# Shaping a minibinder against the thioesterase YciA

The target was the acyl-CoA thioesterase YciA: MSVNEANNPRFSGPPPVHGGEPGSHQRELVLRMMPMPSDANGNGDIFGGWIMAQVDIAGAVLPARIARGRITTVAVNQLIFKQAVSVSDLLSFYATVERIGTTSVTVHVEVYAERNPADPKTVKVTEANLTYVAIDRDGRPRPIVKAPAPAPAPLTGA

The starting design was a 75-residue minibinder: GRVRAVAVAASPPLSEPDRLDEIRDKLRARAEKLAEKILKEHADRNLRADIGFVLFPSAGGDSLLLFAVVEFEEQ

A model of the two together, with the target as the first chain:
């Protein structure tokens, strides 16, 4: 794959935010939102529990595609954010697949806030690793089924 | 004060609500240890830790996640 796809102004996926780690070039913007006033405390700071719930929602996007069905969250690491999030922040959640096991998918989610529209700055709010398990109708772990290979394209003549 | 840091601990997914108290007690103990660690690491600041709990449907929708949320406010 060429670097030109990453620079296409009409791209359909998220740009890379950082590189050098396995899967970092497959990073995807999976959720973008602004907190509501109802999600804030009396000082305008957004509750951390709410942010973690959004991280779980964002983290489920790629595992649901990979598992092609129902999933459930089985692990979330502890996380610390050293900056409060406020109602005016535009939050962007990027996910990278870290590992695909027999029944599980582990993703890395990074959360960024864009602040102050008059002098825009993007700051990293937090990050987390989350593990999701593919489940059947009874809620039991099931193997992640690899998609069938697409039919070969017809050969073009010389 | 303003919230200066947040730490979050998550339970394993809960499929049955009758275990909620047991899981919450274990999660509280984890959250208290985490709060103590962070307060010690920032002993030169005037921080107060508040521990709360929130319950959300998991992203898959088939279970519940209990989060212990530790908010650190500078006084």
């Amino acid at each position: 794959m060429s670097v030109n796809e990453a620079n296409n102004p009409r791209f359909s996926g998220p740009p890379p935010v950082h590189g050098g780690e396995p899967g970092s070039h497959q990073r995807e913007l999976v959720l973008r939102m602004m907190p509501m006033p109802s999600d804030a405390n009396g000082n305008g700071d957004i509750f951390g529990g709410w942010i973690m719930a959004q991280v779980d929602i964002a983290g489920a996007v790629l595992p649901a595609r990979i598992a092609r069905g129902r999933i459930t969250t089985v692990a979330v690491n502890q996380l610390i954010f050293k900056q409060a999030v406020s109602v005016s922040d535009l939050l962007s959640f990027y996910a990278t697949v870290e590992r695909i096991g027999t029944t599980s998918v582990t993703v890395h989610v990074e959360v960024y806030a864009e602040r102050n529209p008059a002098d825009p700055k993007t700051v990293k709010v937090t990050e987390a690793n989350l593990t999701y398990v593919a489940i059947d109708r009874d809620g039991r772990p099931r193997p992640i089924v690899k998609a069938p290979a697409p039919a070969p394209a017809p050969l073009t003549g010389a | 004060g303003r919230v200066r840091a947040v730490a979050v601990a998550a339970s394993p997914p809960l499929s049955e609500p009758d275990r909620l108290d047991e899981i919450r007690d274990k999660l509280r103990a984890r959250a208290e240890k985490l709060a103590e660690k962070i307060l010690k690491e920032h002993a030169d600041r005037n921080l107060r830790a508040d521990i709360g709990f929130v319950l959300f449907p998991s992203a898959g929708g088939d279970s519940l996640l209990l989060f212990a949320v530790v908010e650190f406010e500078e006084q």

The site centred on a target strand, I71 to F81, flanked by loop residues R70 and K82 to A84, beside a helix bearing M52, A53 and D56. The binder's first strand paired with the target strand, while its other strands covered the helix. None of these binders was made or assayed, so every structure and binding effect is a prediction.

## The binder's loops and the paired strands

Trial 1, D62->L, gave a poorer predicted binder. In its loop, binder D62 had formed a salt bridge with target R70 and rested against target I135. Leucine cannot pair charges, which may explain the loss, although the variant could not be placed reliably.

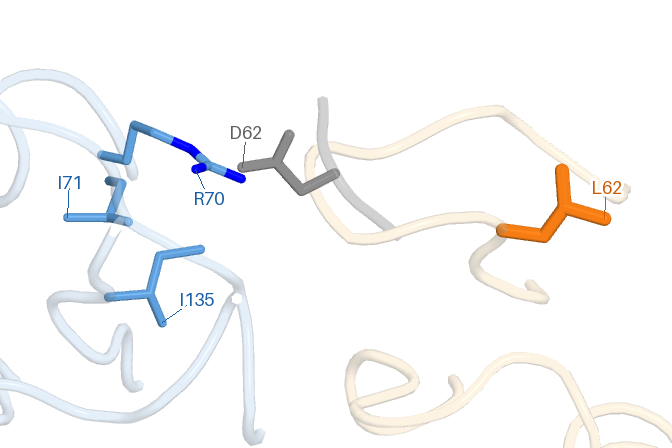
D62->L overlaid on the earlier pose near target R70, I71 and I135, with the old side chain gray, the new one orange and target residues blue. Each close-up shows one of several predicted models, with close polar atoms joined by dashes; some don't hold up in repeat predictions, and the text doesn't count them.

In trial 2, R4->E/S58->M was expected to reduce affinity. Binder R4 had grazed target F81, and loop residue S58 had brushed target D56, T72 and T73. Methionine may have been too bulky there, but without a dependable pose, the charge reversal was just as plausible a cause.

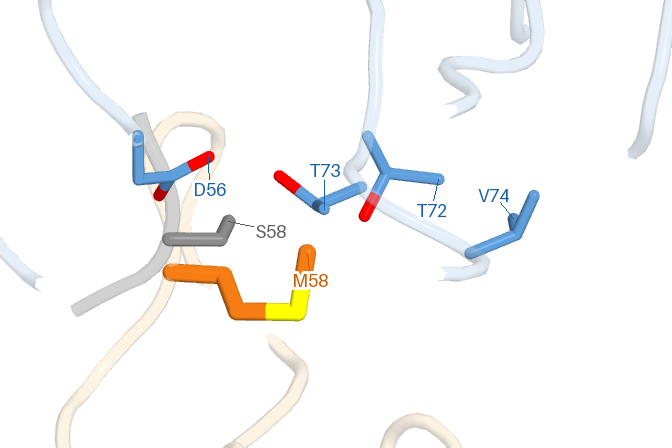
S58->M beside target D56, T72, T73 and V74.

Trial 3 combined R2->N/L34->H/G60->R/D62->W and was predicted to be damaging. It again removed the acidic partner of target R70, enlarged a loop glycine near target I71, and replaced the helix leucine lying against target Q78. Binder R2 had no lasting contact. The binding mode became uncertain, and the starting sequence remained the working design.

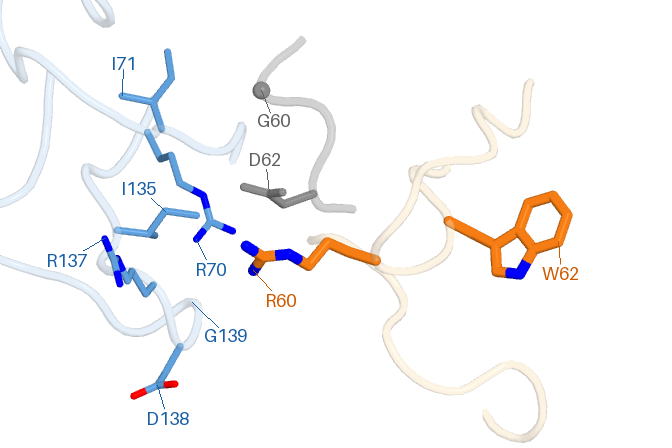
G60->R/D62->W overlaid on the earlier pose, with target R70, I71, I135 and R137 to G139.

Trial 4, A9->G/S58->A, was expected to enhance affinity and became the working design. Binder A9 had only skimmed target Q78, whereas G9 made a backbone hydrogen bond with target V76. Binder A58 stayed lightly against target D56 and T73.

The pose also shifted. Binder A5 and S11 gained hydrogen bonds to the backbone of target F81 and T73, respectively. Binder V8 left target M52 and L79 for Q78, and binder V6 stopped packing against target F81. Smaller side chains may have let the strands settle into a better pairing, though neither substitution was tried alone.

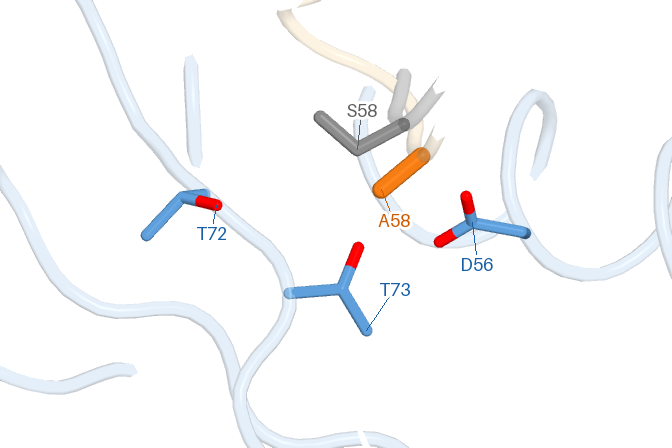
S58->A with target D56, T72 and T73.

Trial 5, G9->P/A10->K/L34->P/F67->D, produced a far poorer predicted binder, with no credible pose. Proline lacks the amide hydrogen used in strand pairing and helices, so it could have disrupted both binder G9's bond to target V76 and the helix facing target Q78. Aspartate put a charge where binder F67 had covered hydrophobic target M52, V76 and L79. The effect of lysine near target V74 could not be separated from these.

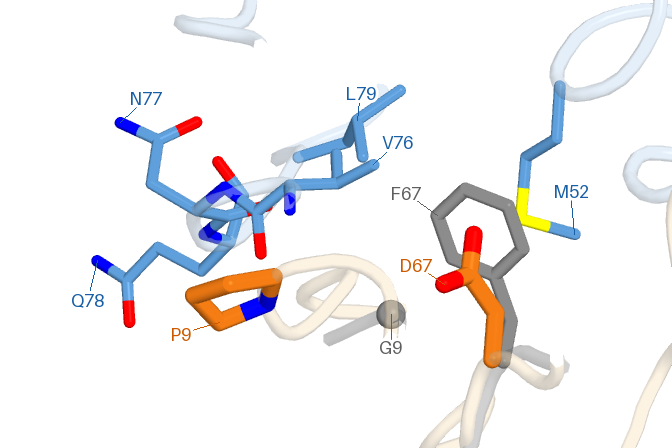
G9->P/F67->D overlaid on the earlier pose, with target M52 and V76 to L79.

## The binder's amino terminus

In trial 6, R2->D was predicted to be advantageous and was kept. The arginine had no stable partner, while the aspartate lightly touched target F81 and K82. Binder R4 gained packing with target A84, and binder V8 lost it with target Q78. Swapping positive for negative charge near a lysine probably helped, although no salt bridge appeared.

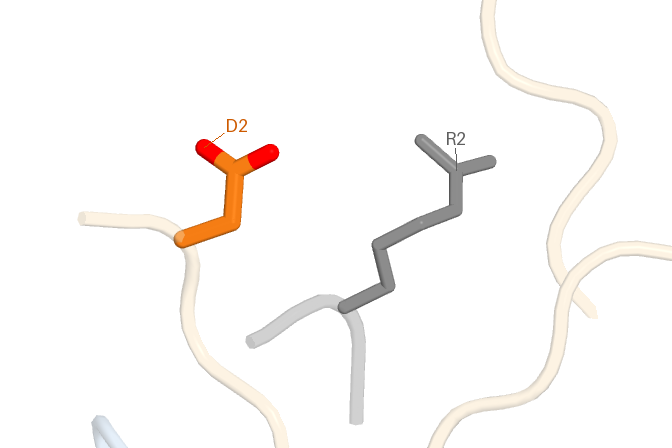
R2->D, with the old binder overlaid on the new pose and no target residue near enough to draw.

Trial 7, A5->E, left predicted affinity about the same and was not adopted. Like alanine, glutamate lay against target F81 and bonded to its backbone, suggesting that the main chain mattered most here. Binder A7 gained packing with target M52 and L79, while binder R4 and V54 lost theirs with target A84 and M52, respectively.

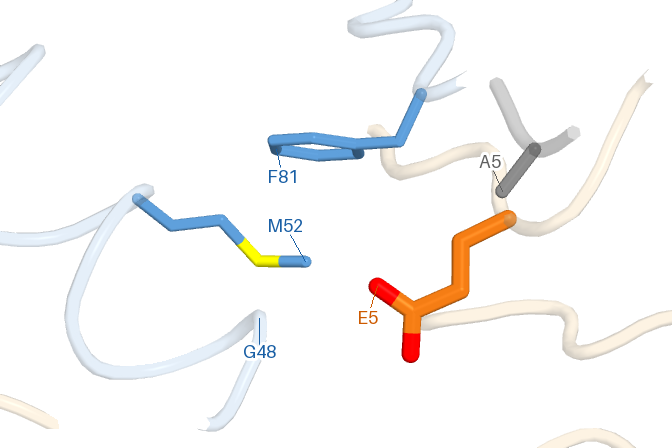
A5->E with target G48, M52 and F81.

V3->L, in trial 8, was predicted to be tolerated, without benefit. Binder V3 had rested on target I80; the longer leucine merely brushed target F81, against which binder R4 now packed. The extra bulk seemed only to rearrange contacts, and valine stayed.

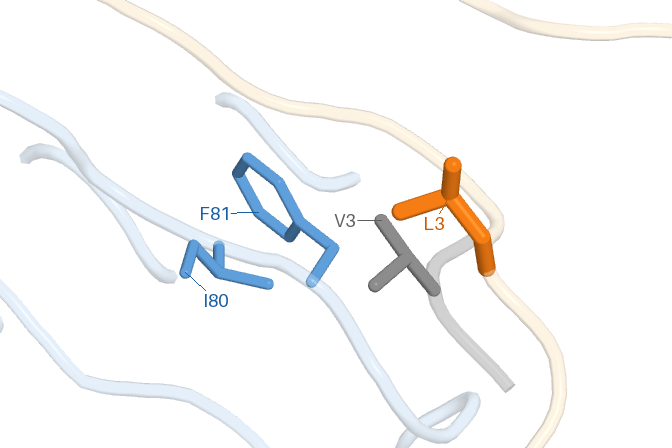
V3->L beside target I80 and F81.

## The target helix

Trial 9, F56->I, yielded a better predicted binder and was carried forward. On the binder's second strand, both side chains packed against target M52 and A53, while binder R30 lost its hydrogen bond to the backbone of target N77. The contacts did not explain the gain. Isoleucine's branched shape favors strands and may have fitted this surface better.

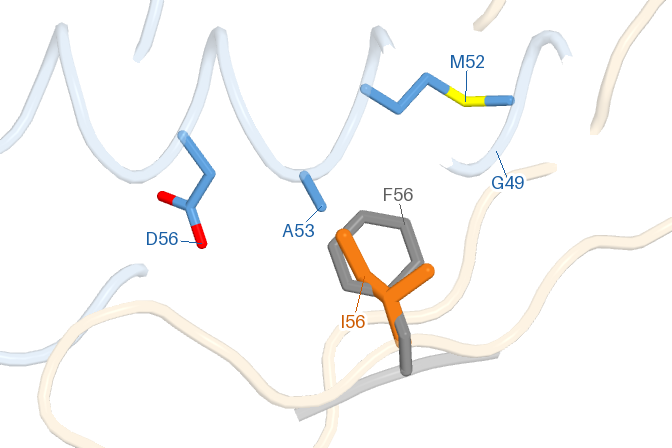
F56->I facing target G49, M52, A53 and D56.

## Along the target strand

Trial 10, R4->V/A5->V, was expected to reduce affinity and was set aside. By now binder R4 shared a backbone hydrogen bond with target F81 and lay along target K82 and Q83; valine kept none of this. Binder V5 preserved alanine's contacts with target F81, making position 4 the likelier cause.

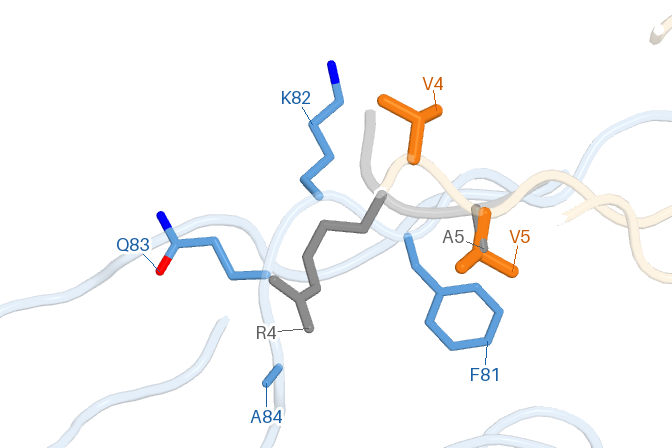
R4->V/A5->V with target F81, K82, Q83 and A84.

With A10->R/E71->N, trial 11 was predicted to be advantageous, and both substitutions entered the working design. Binder A10 had just reached target V74 and A75, whereas the longer arginine packed against A75. Binder R30 regained its bond to target N77. Binder position 71 had no persistent target contact either way, but an indirect contribution remained possible.

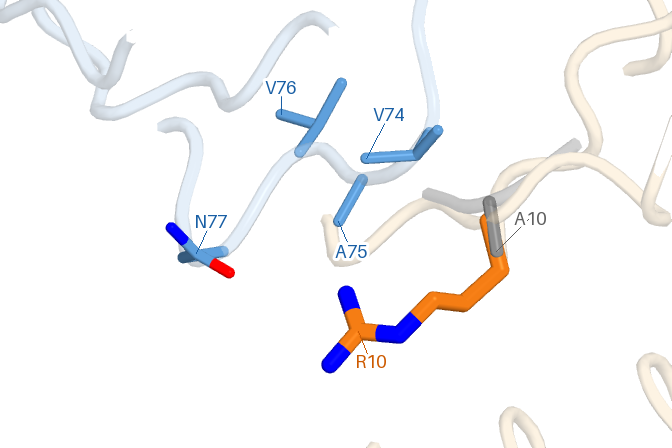
A10->R alongside target V74, A75, V76 and N77.

Trial 12, R4->K/A7->Q/L65->P/F67->L, was expected to reduce affinity sharply and was dropped. Binder R4 and A7 had paired with the backbone of target F81 and L79. On the third strand, binder L65 had covered target D56, T73 and V76, and binder F67 had covered target M52 and V76. Proline may have broken that strand, but no reliable pose emerged to apportion blame.

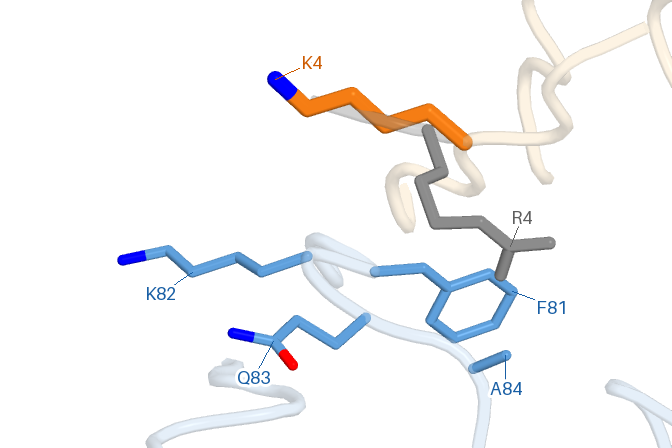
R4->K overlaid on the earlier pose, with target F81 to A84.

In trial 13, R10->N gave a comparable predicted binder, so arginine remained. Asparagine traded packing against target A75 for a hydrogen bond to the backbone of target V74. Apparently either interaction could serve here, and positive charge was not required.

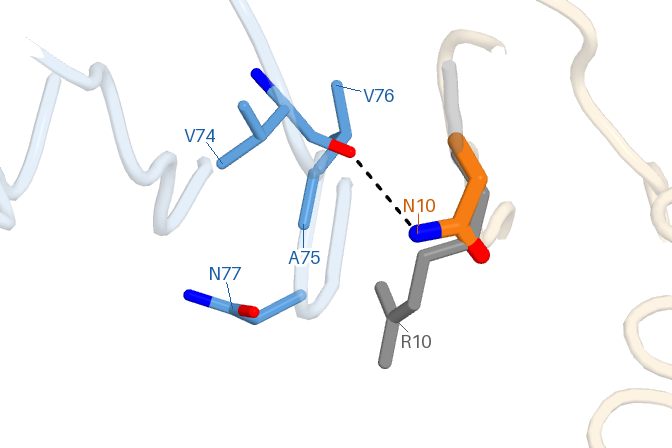
R10->N alongside target V74, A75, V76 and N77.

Trial 14, V3->A/G9->N, was predicted to be severely damaging and was discarded. Binder V3 had only grazed target I80 and F81, while binder G9 bonded to target V76 within the paired strands. Crowding by asparagine seemed the likelier explanation, although the pose was unresolved and the substitutions came together.

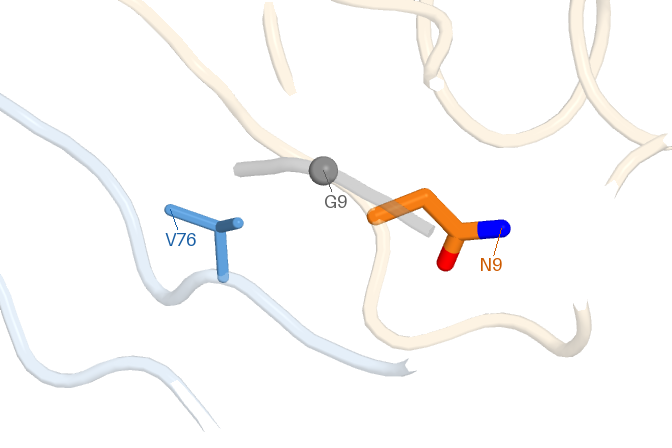
G9->N beside target V76.

G9->A/R10->A, in trial 15, made a poorer predicted binder and was not retained. Binder A9 kept the backbone bond to target V76 and even packed against it, but binder L65 lost its own packing there. Binder A10 only brushed target V74 and A75. The added methyl group, the missing arginine or both could have been responsible.

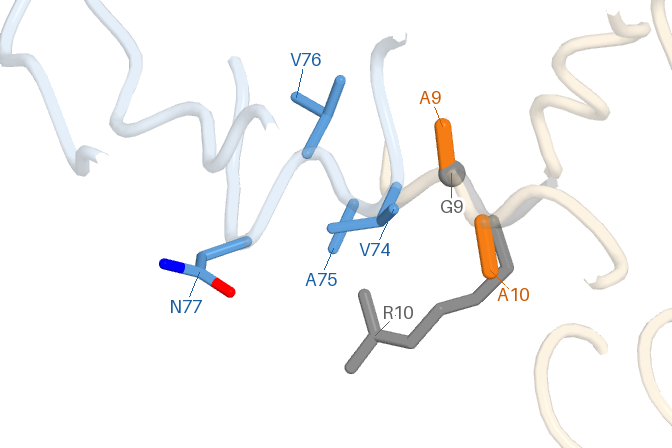
G9->A/R10->A with target V74, A75, V76 and N77.

## Beyond the rim of the interface

Trial 16, P12->V/P17->L/D21->P/I23->V, was expected to enhance affinity and became the working design. Binder position 12 lay in the first strand and the others in the helix, none in steady contact with the target before or after. Binder S11 gained packing with target V74, and binder L14 lost it with target G139. Removing the neighbouring proline may have helped S11 settle, but the contacts offered no firm explanation.

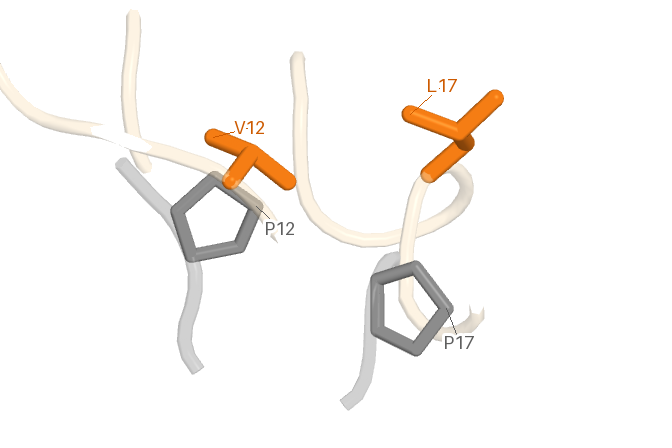
P12->V/P17->L, with no target residue near enough to draw.

Trial 17, E74->D, was predicted to be neutral and was not taken up. Neither acid, at the end of the binder's third strand, held a contact with the target, consistent with the shorter side chain making little difference.

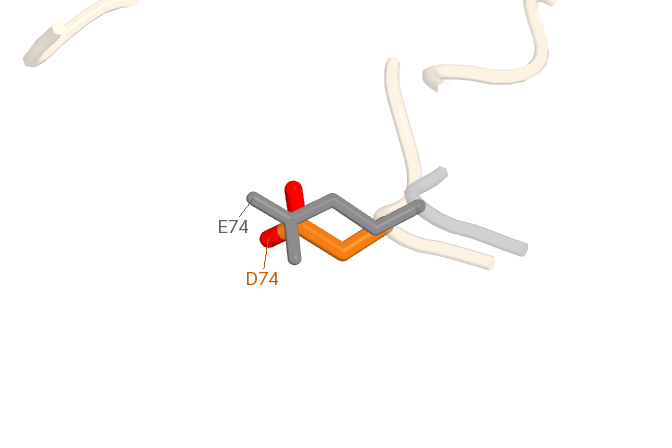
E74->D, with no target residue within drawing distance.

## The whole interface

The best design came from trial 16 and was a far better predicted binder than the start, with a confidently modelled interface. It carried R2->D/A9->G/A10->R/P12->V/P17->L/D21->P/I23->V/F56->I/S58->A/E71->N.

Its sequence was: GDVRAVAVGRSVPLSELDRLPEVRDKLRARAEKLAEKILKEHADRNLRADIGFVLIPAAGGDSLLLFAVVNFEEQ

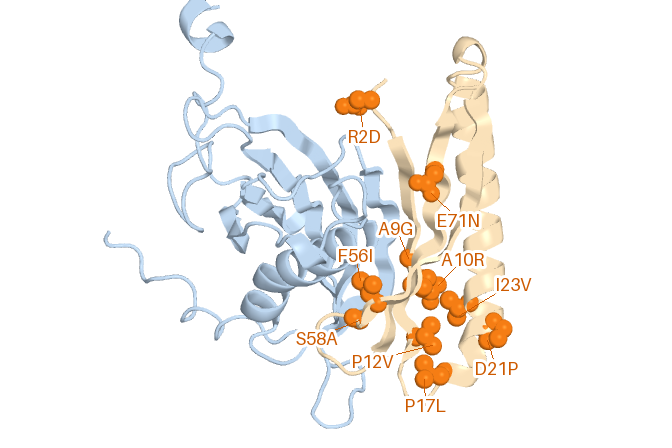
The final complex, with the target pale blue, the binder pale orange and side chains differing from the start as orange spheres.

The predictions favored a binder that extended the target's sheet, with binder positions 4, 5, 7, 9 and 11 hydrogen-bonding to the target backbone from F81 back to T73. Along that stretch they favored aspartate at binder position 2 near target K82, arginine at 4, glycine at 9, and arginine or asparagine at 10. Beside it, hydrophobic binder V54, I56, L65, F67 and V69 covered the surface around target M52, A53 and V76, with isoleucine preferred to phenylalanine at 56. The favored binder loop kept position 58 small, A59 bonded to target D56, and an acid at 62 facing target R70.

Losing that acid was the clearest thing to avoid. On evidence from combined substitutions only, the predictions also argued against enlarging binder position 9, replacing R4, introducing charge at 67, or placing proline at contact positions 9, 34 and 65.